A phenylalanine sits midway along the binding site of this target, a lambda-family phage holin from Enterobacterales, its ring projecting from a largely helical surface. The binder is a helical minibinder of 84 residues. Every structure and binding outcome here comes from computation, and none from experiment.

Target sequence: MEISKTLLTELMPWIKENKTALGYAFTGGTMAVLRCIYRGESFKNTCAEGGMCALVAFGISEILTALDLQPELAFPASVFLGYVGISSIMKFSRLKSDMINQDKK

Starting binder sequence: NPEEHEKMMKMLLFYIHLLFLITFAVVNGDDEAAYEILDALETVIENADEEGAAEVLEEYLDYYKDDDDGFFKIFYGLAKKVLN

Computed backbone of the complex, before any changes:
Amino acid sequence: MEISKTLLTELMPWIKENKTALGYAFTGGTMAVLRCIYRGESFKNTCAEGGMCALVAFGISEILTALDLQPELAFPASVFLGYVGISSIMKFSRLKSDMINQDKK
Amino acid sequence: NPEEHEKMMKMLLFYIHLLFLITFAVVNGDDEAAYEILDALETVIENADEEGAAEVLEEYLDYYKDDDDGFFKIFYGLAKKVLN
């Protein structure tokens, strides 16, 4: 379809400018999709998780910089994000908070 | 239907990998390959052809197989697992 080719042509400079971030996004998103497939999640949940992980991984270098962390950790961080998942990170954060309140006495 | 669900998931993975190959072709300055892969992706999507998607992925994966880029090496390993 000619519309999609026109869109690709317009996106080519942006793709070249953001190649590293797109690599992180692909890595995080693909890992998230694979994880969801392995766990037998629904198609809708798989797409949502993959999309969310890809978007976060796209900006992972800037997130690491904001946290005063080494930007060289961006690739391992994107892999970890995809493997663990955004929903699992939120659940783990809530569980850790509960454990601190109850178990560290 | 579990069989259709699994087929849809494999199709999703093939589409994601084909999108990566288009991106990789653009990064390498191989604009003609990018357009060819886009045309193949559109055809596979229109036909919902899982076997066709796997064949296109394998063809262009082999086209770039000797590239030393670190992201491509990880992509290559993941794509081979999906093709199995």
């Amino acid at each position: 379809m000619e519309i999609s080719k026109t869109l690709l042509t317009e996106l080519m400079p942006w793709i070249k400018e953001n190649k590293t971030a797109l690599g992180y996004a692909f890595t995080g998103g693909t890992m998230a999709v694979l994880r969801c497939i392995y766990r037998g999640e629904s198609f809708k949940n798989t797409c949502a998780e993959g999309g969310m992980c890809a978007l976060v991984a796209f900006g992972i270098s800037e997130i690491l910089t904001a946290l005063d962390l080494q930007p060289e950790l961006a690739f391992p961080a994107s892999v970890f994000l995809g493997y663990v998942g955004i929903s699992s990170i939120m659940k783990f954060s809530r569980l850790k908070s509960d454990m601190i309140n109850q178990d560290k006495k | 239907n579990p069989e259709e669900h699994e087929k849809m998931m494999k199709m999703l993975l093939f589409y994601i990998h084909l999108l990566f190959l288009i991106t990789f072709a653009v990064v390498n300055g191989d604009d003609e390959a990018a357009y060819e892969i886009l045309d193949a992706l559109e055809t596979v999507i229109e036909n919902a052809d899982e076997e066709g998607a796997a064949e296109v992925l394998e063809e262009y994966l082999d086209y770039y197989k000797d590239d030393d880029d670190g992201f491509f090496k990880i992509f290559y390993g993941l794509a081979k697992k999906v093709l199995n």

Each step mutates the baseline, meaning the best design so far, and is compared with it. All mutations are in the binder.

## Step 1: V26I and Y35I

Together, V26I and Y35I probably make a far worse binder. In the baseline, binder Val26 rests against target Met12, Ile15 and Lys16, while binder Tyr35 covers target Lys5, Leu8 and Met12 and hydrogen-bonds to Thr9. The variant cannot be placed reliably on the target, and neither mutation can be blamed alone. The starting design remains the baseline.

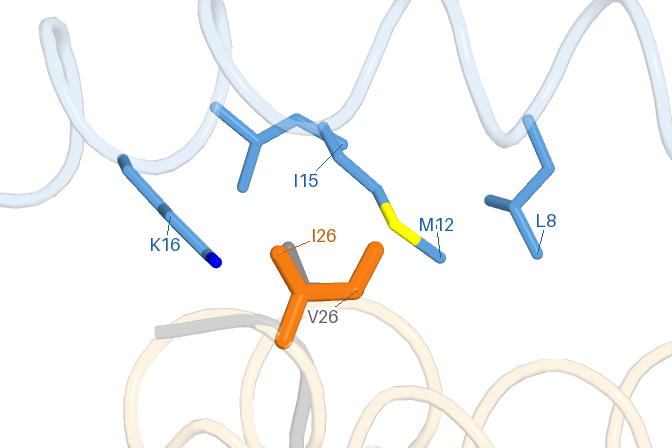
V26I beside target Leu8, Met12, Ile15 and Lys16, with the old side chain in gray, the new one in orange and target residues in blue. Only one of the repeated predictions is pictured each time, with dashes for its possible hydrogen bonds; the text follows the consensus of the predictions, so the two can differ.

## Step 2: I22V and V26L

Per the model, I22V with V26L probably lowers affinity sharply. The pair shortens binder Ile22, which touches target Leu8, and enlarges binder Val26, one turn along helix 1. No dependable bound arrangement emerges, and both are dropped. Space around position 26 may be tight, though neither larger residue is tested alone.

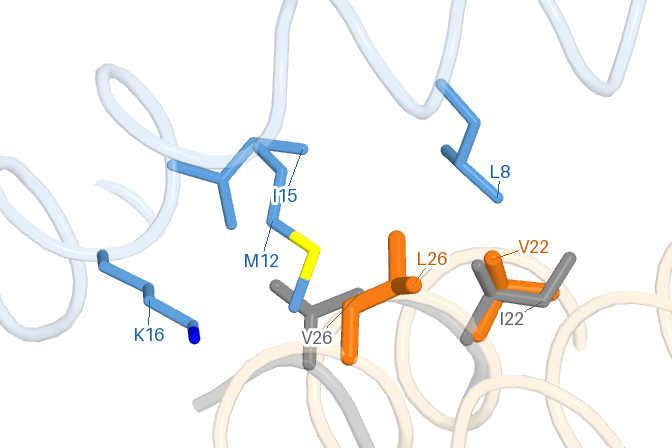
V26L and I22V with target Leu8, Met12, Ile15 and Lys16.

## Step 3: I74F

After I74F, the predicted affinity is higher. Binder Ile74, on helix 4, reaches only target Phe75, whereas the new ring also meets target Thr27 and Met31, suggesting that it fills this patch more completely. Packing around target Phe26 shifts too, as binder Leu19 and Thr23 gain contact and Ile16 loses it. I74F joins the baseline.

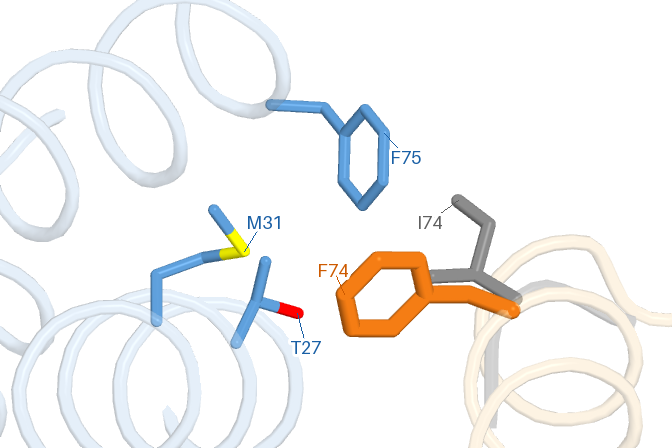
I74F with target Thr27, Met31 and Phe75.

## Step 4: D31F

The modelled interface after D31F is plausibly much less stable. Binder Asp31, on helix 2, lies against target Met12. An aromatic ring might seem a good partner for methionine, yet the variant has no well-defined binding mode. The added bulk or the lost charge could be responsible, and Asp31 stays.

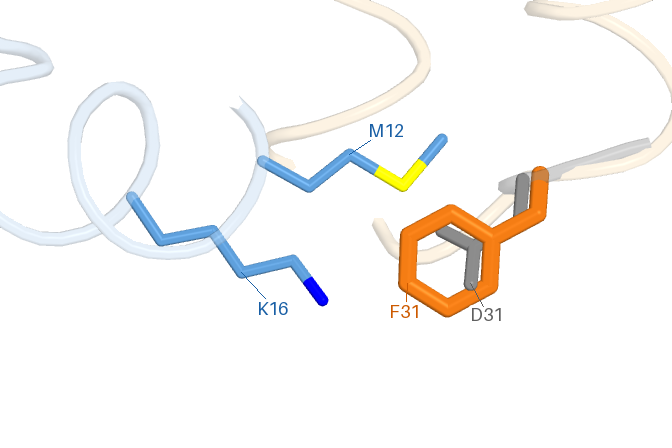
D31F, laid onto the earlier design's pose, with target Met12 and Lys16.

## Step 5: F20M

The F20M variant's predicted engagement with the target likely fades. Methionine still touches target Phe26, as binder Phe20 does from helix 1, but binder Phe74 loses contact with target Thr27. A flexible chain may support this region less well than one aromatic ring against another. The baseline keeps Phe20.

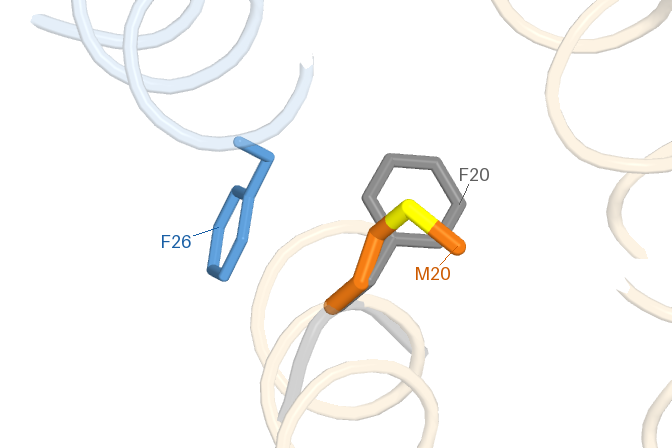
F20M with target Phe26.

## Step 6: M8I and F75P

M8I with F75P is predicted to give a far worse binder. In the baseline, binder Met8 meets target Phe43, and binder Phe75 lies across target Phe26, Thr27 and Thr30. The variant yields no trustworthy complex and is set aside. Proline removes the aromatic ring and may distort helix 4, although M8I could also contribute.

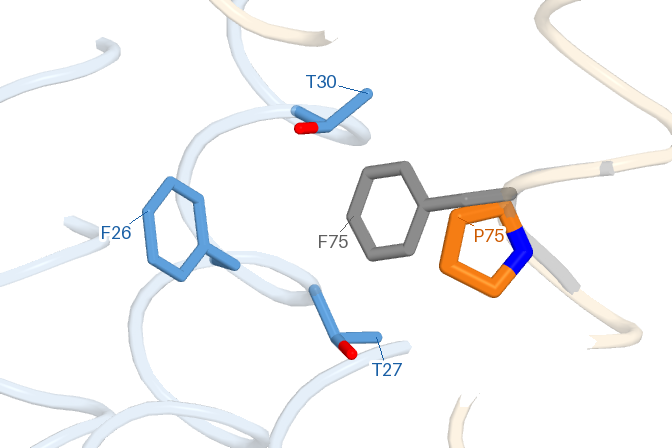
F75P, laid onto the earlier design's pose, with target Phe26, Thr27 and Thr30.

## Step 7: F74G

Per the model, F74G probably causes a large drop in affinity. Glycine keeps none of the ring's contacts with target Thr27, Met31 and Phe75, and its flexibility may loosen helix 4. Binder Leu19 and Thr23 also leave target Phe26, and binder Phe71 leaves target Tyr24. Phe74 is retained.

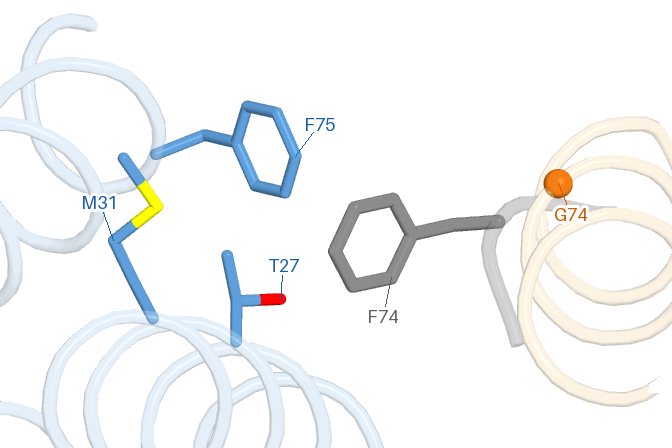
F74G with target Thr27, Met31 and Phe75.

## Step 8: L78F

After L78F, the computed affinity is much lower. Both leucine and phenylalanine reach target Leu34 from this position. One turn back along helix 4, however, binder Phe74 loses target Thr27 and Met31, so the larger residue may be displacing a useful neighbour. The baseline is unchanged.

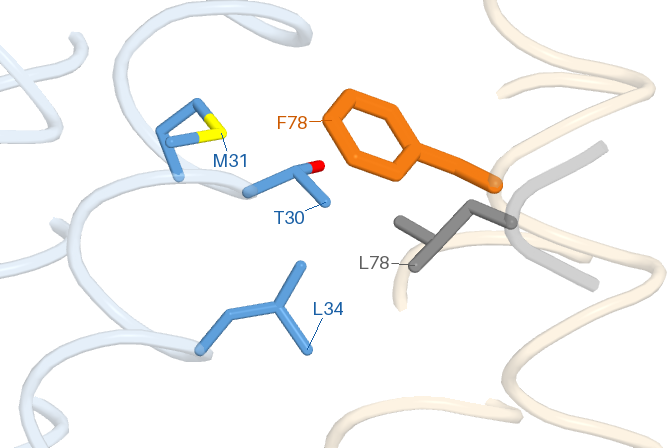
L78F with target Thr30, Met31 and Leu34.

## Step 9: L12W

With L12W, the modelled interface is plausibly far less stable. Binder Leu12, on helix 1, nestles against target Phe43 and Cys47. Tryptophan is also hydrophobic but may be too bulky for this spot. The model cannot settle on a bound structure, and the mutation is discarded.

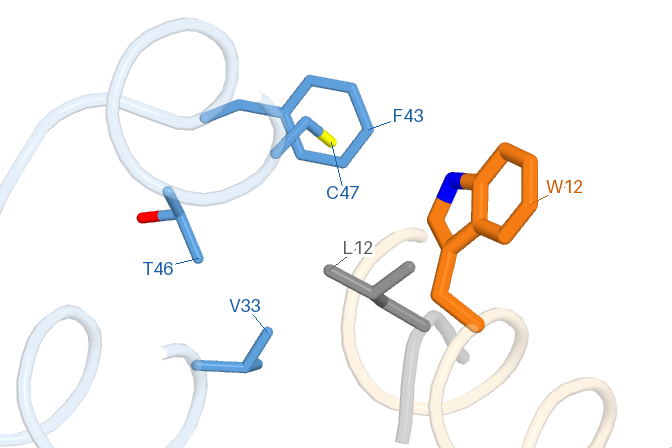
L12W with target Val33, Phe43, Thr46 and Cys47.

## Step 10: L12I

The L12I variant's engagement is expected to fade steeply. Isoleucine matches leucine in size, yet the fit against target Phe43 and Cys47 again gives way to an uncertain placement. Taken with L12W, this suggests that shape matters here, since isoleucine branches closer to the backbone. The binder keeps Leu12.

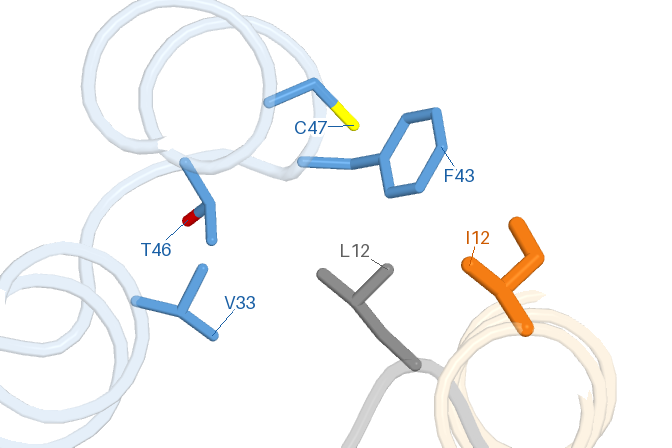
L12I with target Val33, Phe43, Thr46 and Cys47.

## Step 11: F75H

F75H probably makes a far better binder, by the model's ranking. Histidine preserves the old ring's packing against target Phe26 and Thr30 and turns the contact with target Thr27 into a hydrogen bond. Binder Phe74 also gains target Val79. A polar ring appears well suited to a patch that mixes an aromatic face with threonine hydroxyls. F75H is carried forward.

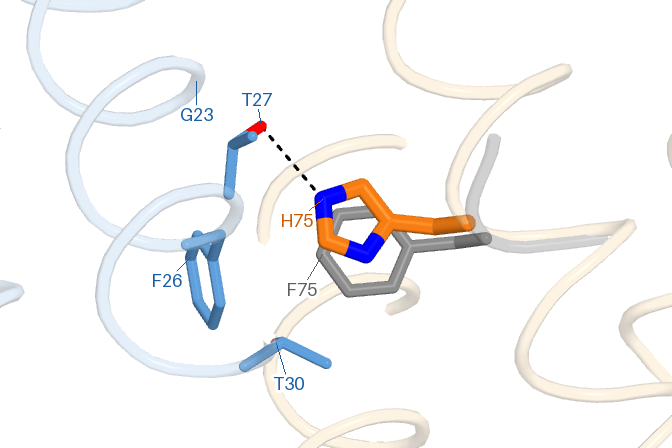
F75H with target Gly23, Phe26, Thr27 and Thr30.

## Step 12: D31E and L78H

Per the model, D31E with L78H probably lowers affinity. Binder Glu31 keeps target Met12 and adds a salt bridge to target Lys16, and binder His78 still touches target Leu34. However, binder His75 loses its hydrogen bond to target Thr27. That loss may outweigh the new charge pair, though the two mutations' effects cannot be separated. Neither is kept.

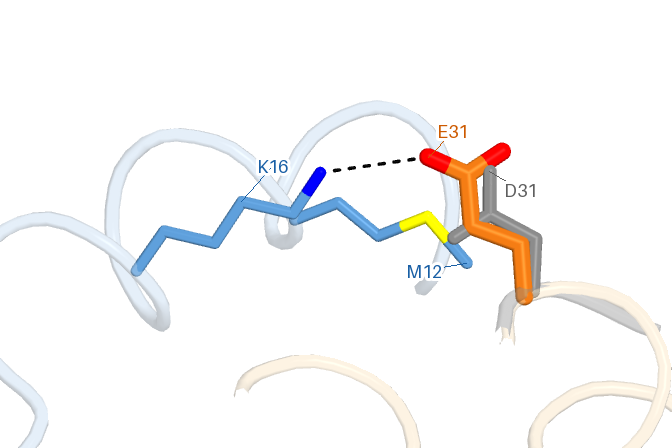
D31E with target Met12 and Lys16.

## Step 13: H75T

After H75T, the predicted affinity is far lower, and the binder's position on the target becomes unclear. Threonine can form hydrogen bonds, but it is probably too short to reach target Thr27 while covering Phe26 and Thr30 as histidine does. Polarity alone seems insufficient, and binder His75 stays.

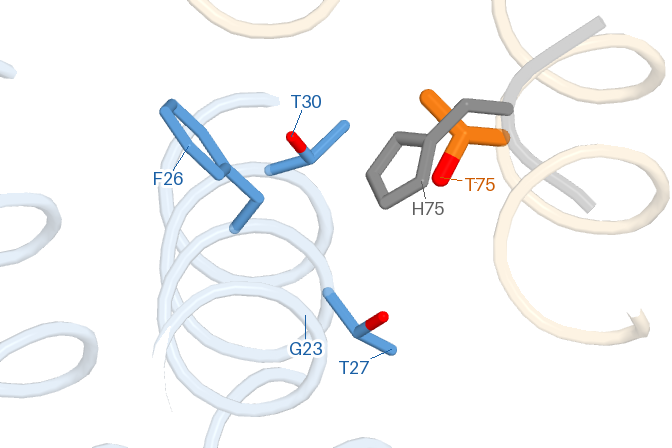
H75T with target Gly23, Phe26, Thr27 and Thr30.

## Step 14: F14L and T23Y

The modelled interface after F14L and T23Y is plausibly more stable. On helix 1, binder Tyr23 keeps threonine's contacts with target Leu22 and Phe26, and also lies along target Lys19 and hydrogen-bonds to its backbone. Binder position 14 makes no lasting target contact with either residue. Tyrosine's longer reach is a possible explanation, but no variant isolates it. Both mutations enter the baseline.

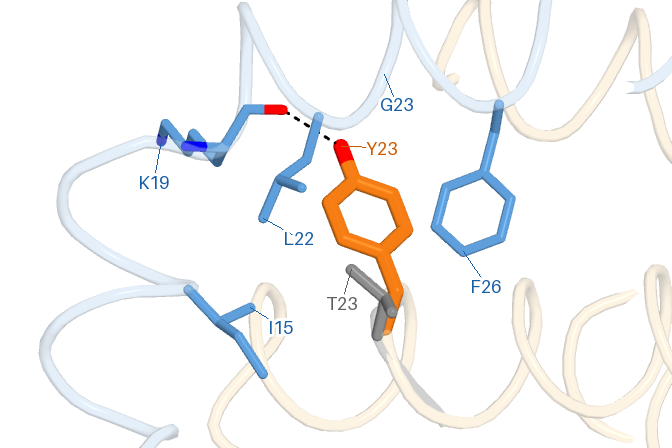
T23Y with target Ile15, Lys19, Leu22, Gly23 and Phe26.

## Step 15: M9I and F74W

With M9I and F74W, predicted engagement likely fades a great deal. Binder Met9 spans target Ile37, Phe43 and Thr46, while isoleucine reaches only Ile37. Binder Trp74 adds target Thr30, but binder His75 no longer hydrogen-bonds to target Thr27. Binder His5 also loses its hydrogen bond to the backbone of target Glu41, and binder Leu13 parts from target Val33. Either mutation could be costly, and both are dropped.

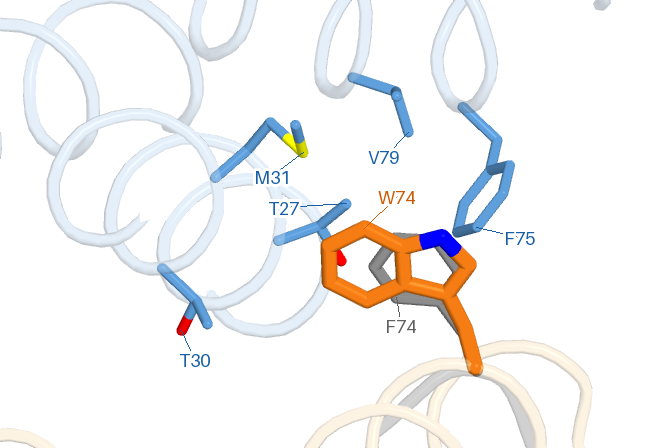
F74W with target Thr27, Thr30, Met31, Phe75 and Val79.

## Step 16: Y35I and D39E

Y35I with D39E is probably a neutral change in predicted binding. Binder Ile35 keeps target Lys5 and Met12 but gives up Leu8 and the hydrogen bond to Thr9. Binder Glu39 still touches target Met1 and adds a salt bridge to target Lys5, while binder Asp31 pairs with target Lys16. Gains may offset losses, and the baseline stands. The result hints that V26I is the costlier mutation in step 1, although the backgrounds differ.

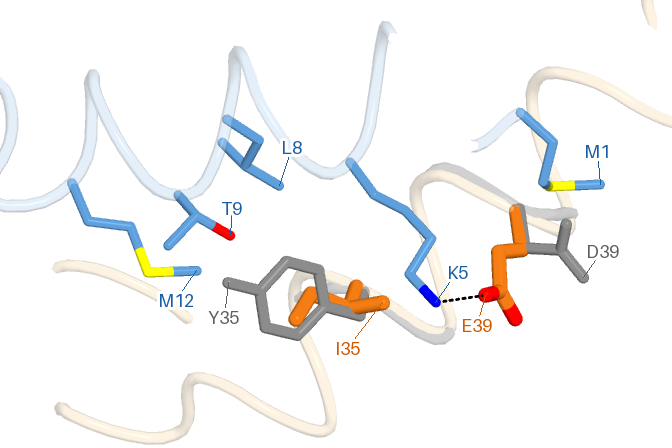
Y35I and D39E with target Met1, Lys5, Leu8, Thr9 and Met12.

## Step 17: F71Y

Per the model, F71Y probably lowers affinity severely. Like binder Phe71 on helix 4, tyrosine sits against target Gly23, Tyr24 and Phe75, and binder Asp31 gains a salt bridge to target Lys16. These contacts do not explain the drop, though burying a hydroxyl could carry a cost. Phe71 is retained.

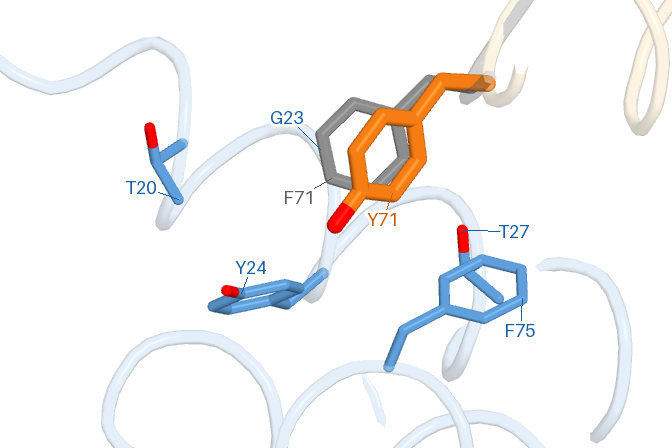
F71Y with target Thr20, Gly23, Tyr24, Thr27 and Phe75.

## Step 18: F71H

After F71H, the computed affinity is lower. Histidine keeps the same packing partners and adds a hydrogen bond to target Thr27. Binder Tyr23 also hydrogen-bonds to the backbone of target Gly23, and binder Asp31 pairs with target Lys16. These gains leave the decline unexplained, but together with F71Y it suggests a preference for a nonpolar ring. The mutation is not kept.

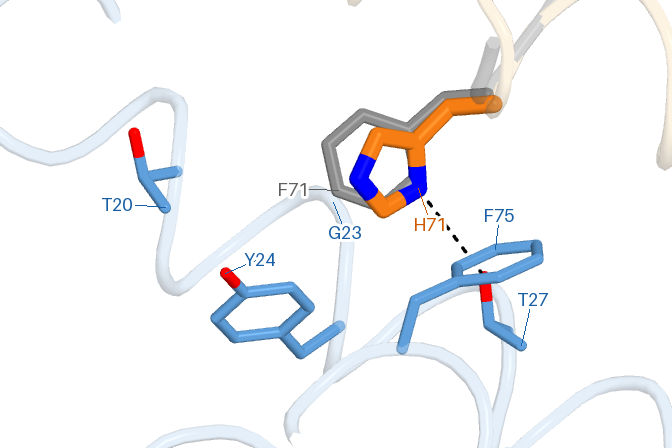
F71H with target Thr20, Gly23, Tyr24, Thr27 and Phe75.

## Step 19: F20K

The F20K variant's engagement is predicted to fall off sharply. Lysine still touches target Phe26 and adds a hydrogen bond to target Thr30. However, binder Phe71 trades target Tyr24 and Phe75 for Phe26, which binder His75 no longer touches. A charge in this hydrophobic region may unsettle the surrounding packing. The binder keeps Phe20.

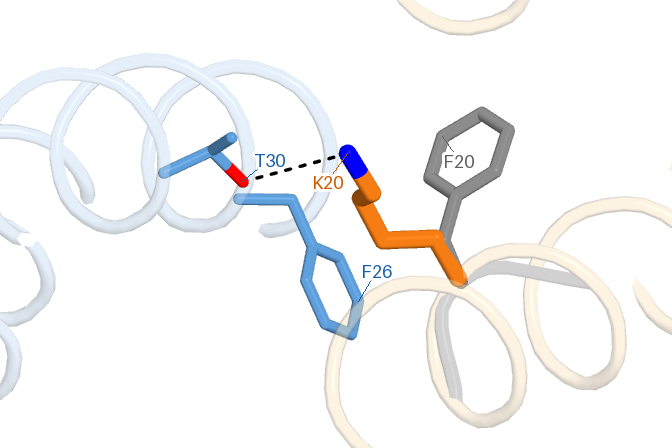
F20K with target Phe26 and Thr30.

## The resulting design

The best design overall is the step 14 variant, which carries F14L, T23Y, I74F and F75H. It ranks far above the start in predicted binding, and its interface is modelled with confidence.

Final binder sequence: NPEEHEKMMKMLLLYIHLLFLIYFAVVNGDDEAAYEILDALETVIENADEEGAAEVLEEYLDYYKDDDDGFFKFHYGLAKKVLN

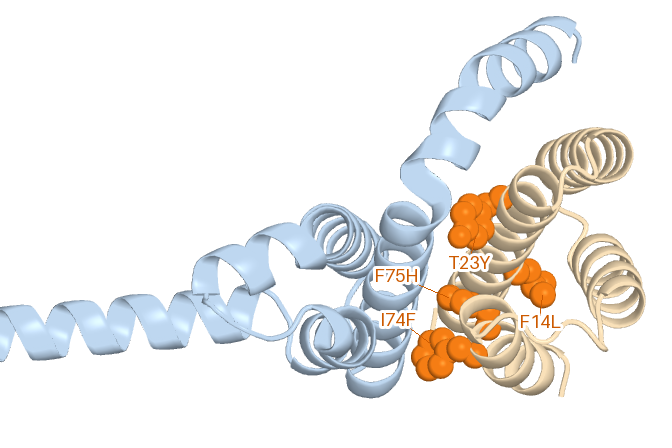
The whole final complex, with the target in pale blue, the binder in pale orange and the side chains that differ from the start as orange spheres.

## What this target wants

Around target Phe26 and Thr27, the predictions favor a cluster of binder rings: phenylalanine at 20, 71 and 74 for nonpolar packing, and histidine at 75 to combine packing with a hydrogen bond. Tyrosine at binder position 23, reaching the backbone of target Lys19, is favored when introduced with F14L.

Near target Phe43, the predictions favor leucine at binder position 12. Binder Met8 and Met9 beside it, and Ile22 and Val26 facing the target's N-terminal helix, look worth keeping, though they are changed only in paired mutations. Binder positions 35 and 39 appear more tolerant.

The predictions argue against phenylalanine at binder positions 31 and 78, polar rings at 71, flexible or charged chains at 20, and loss of the ring at 74 or 75. An extra hydrogen bond or salt bridge is no guarantee of improvement, and the favored designs add polar contacts while keeping the central hydrophobic packing intact.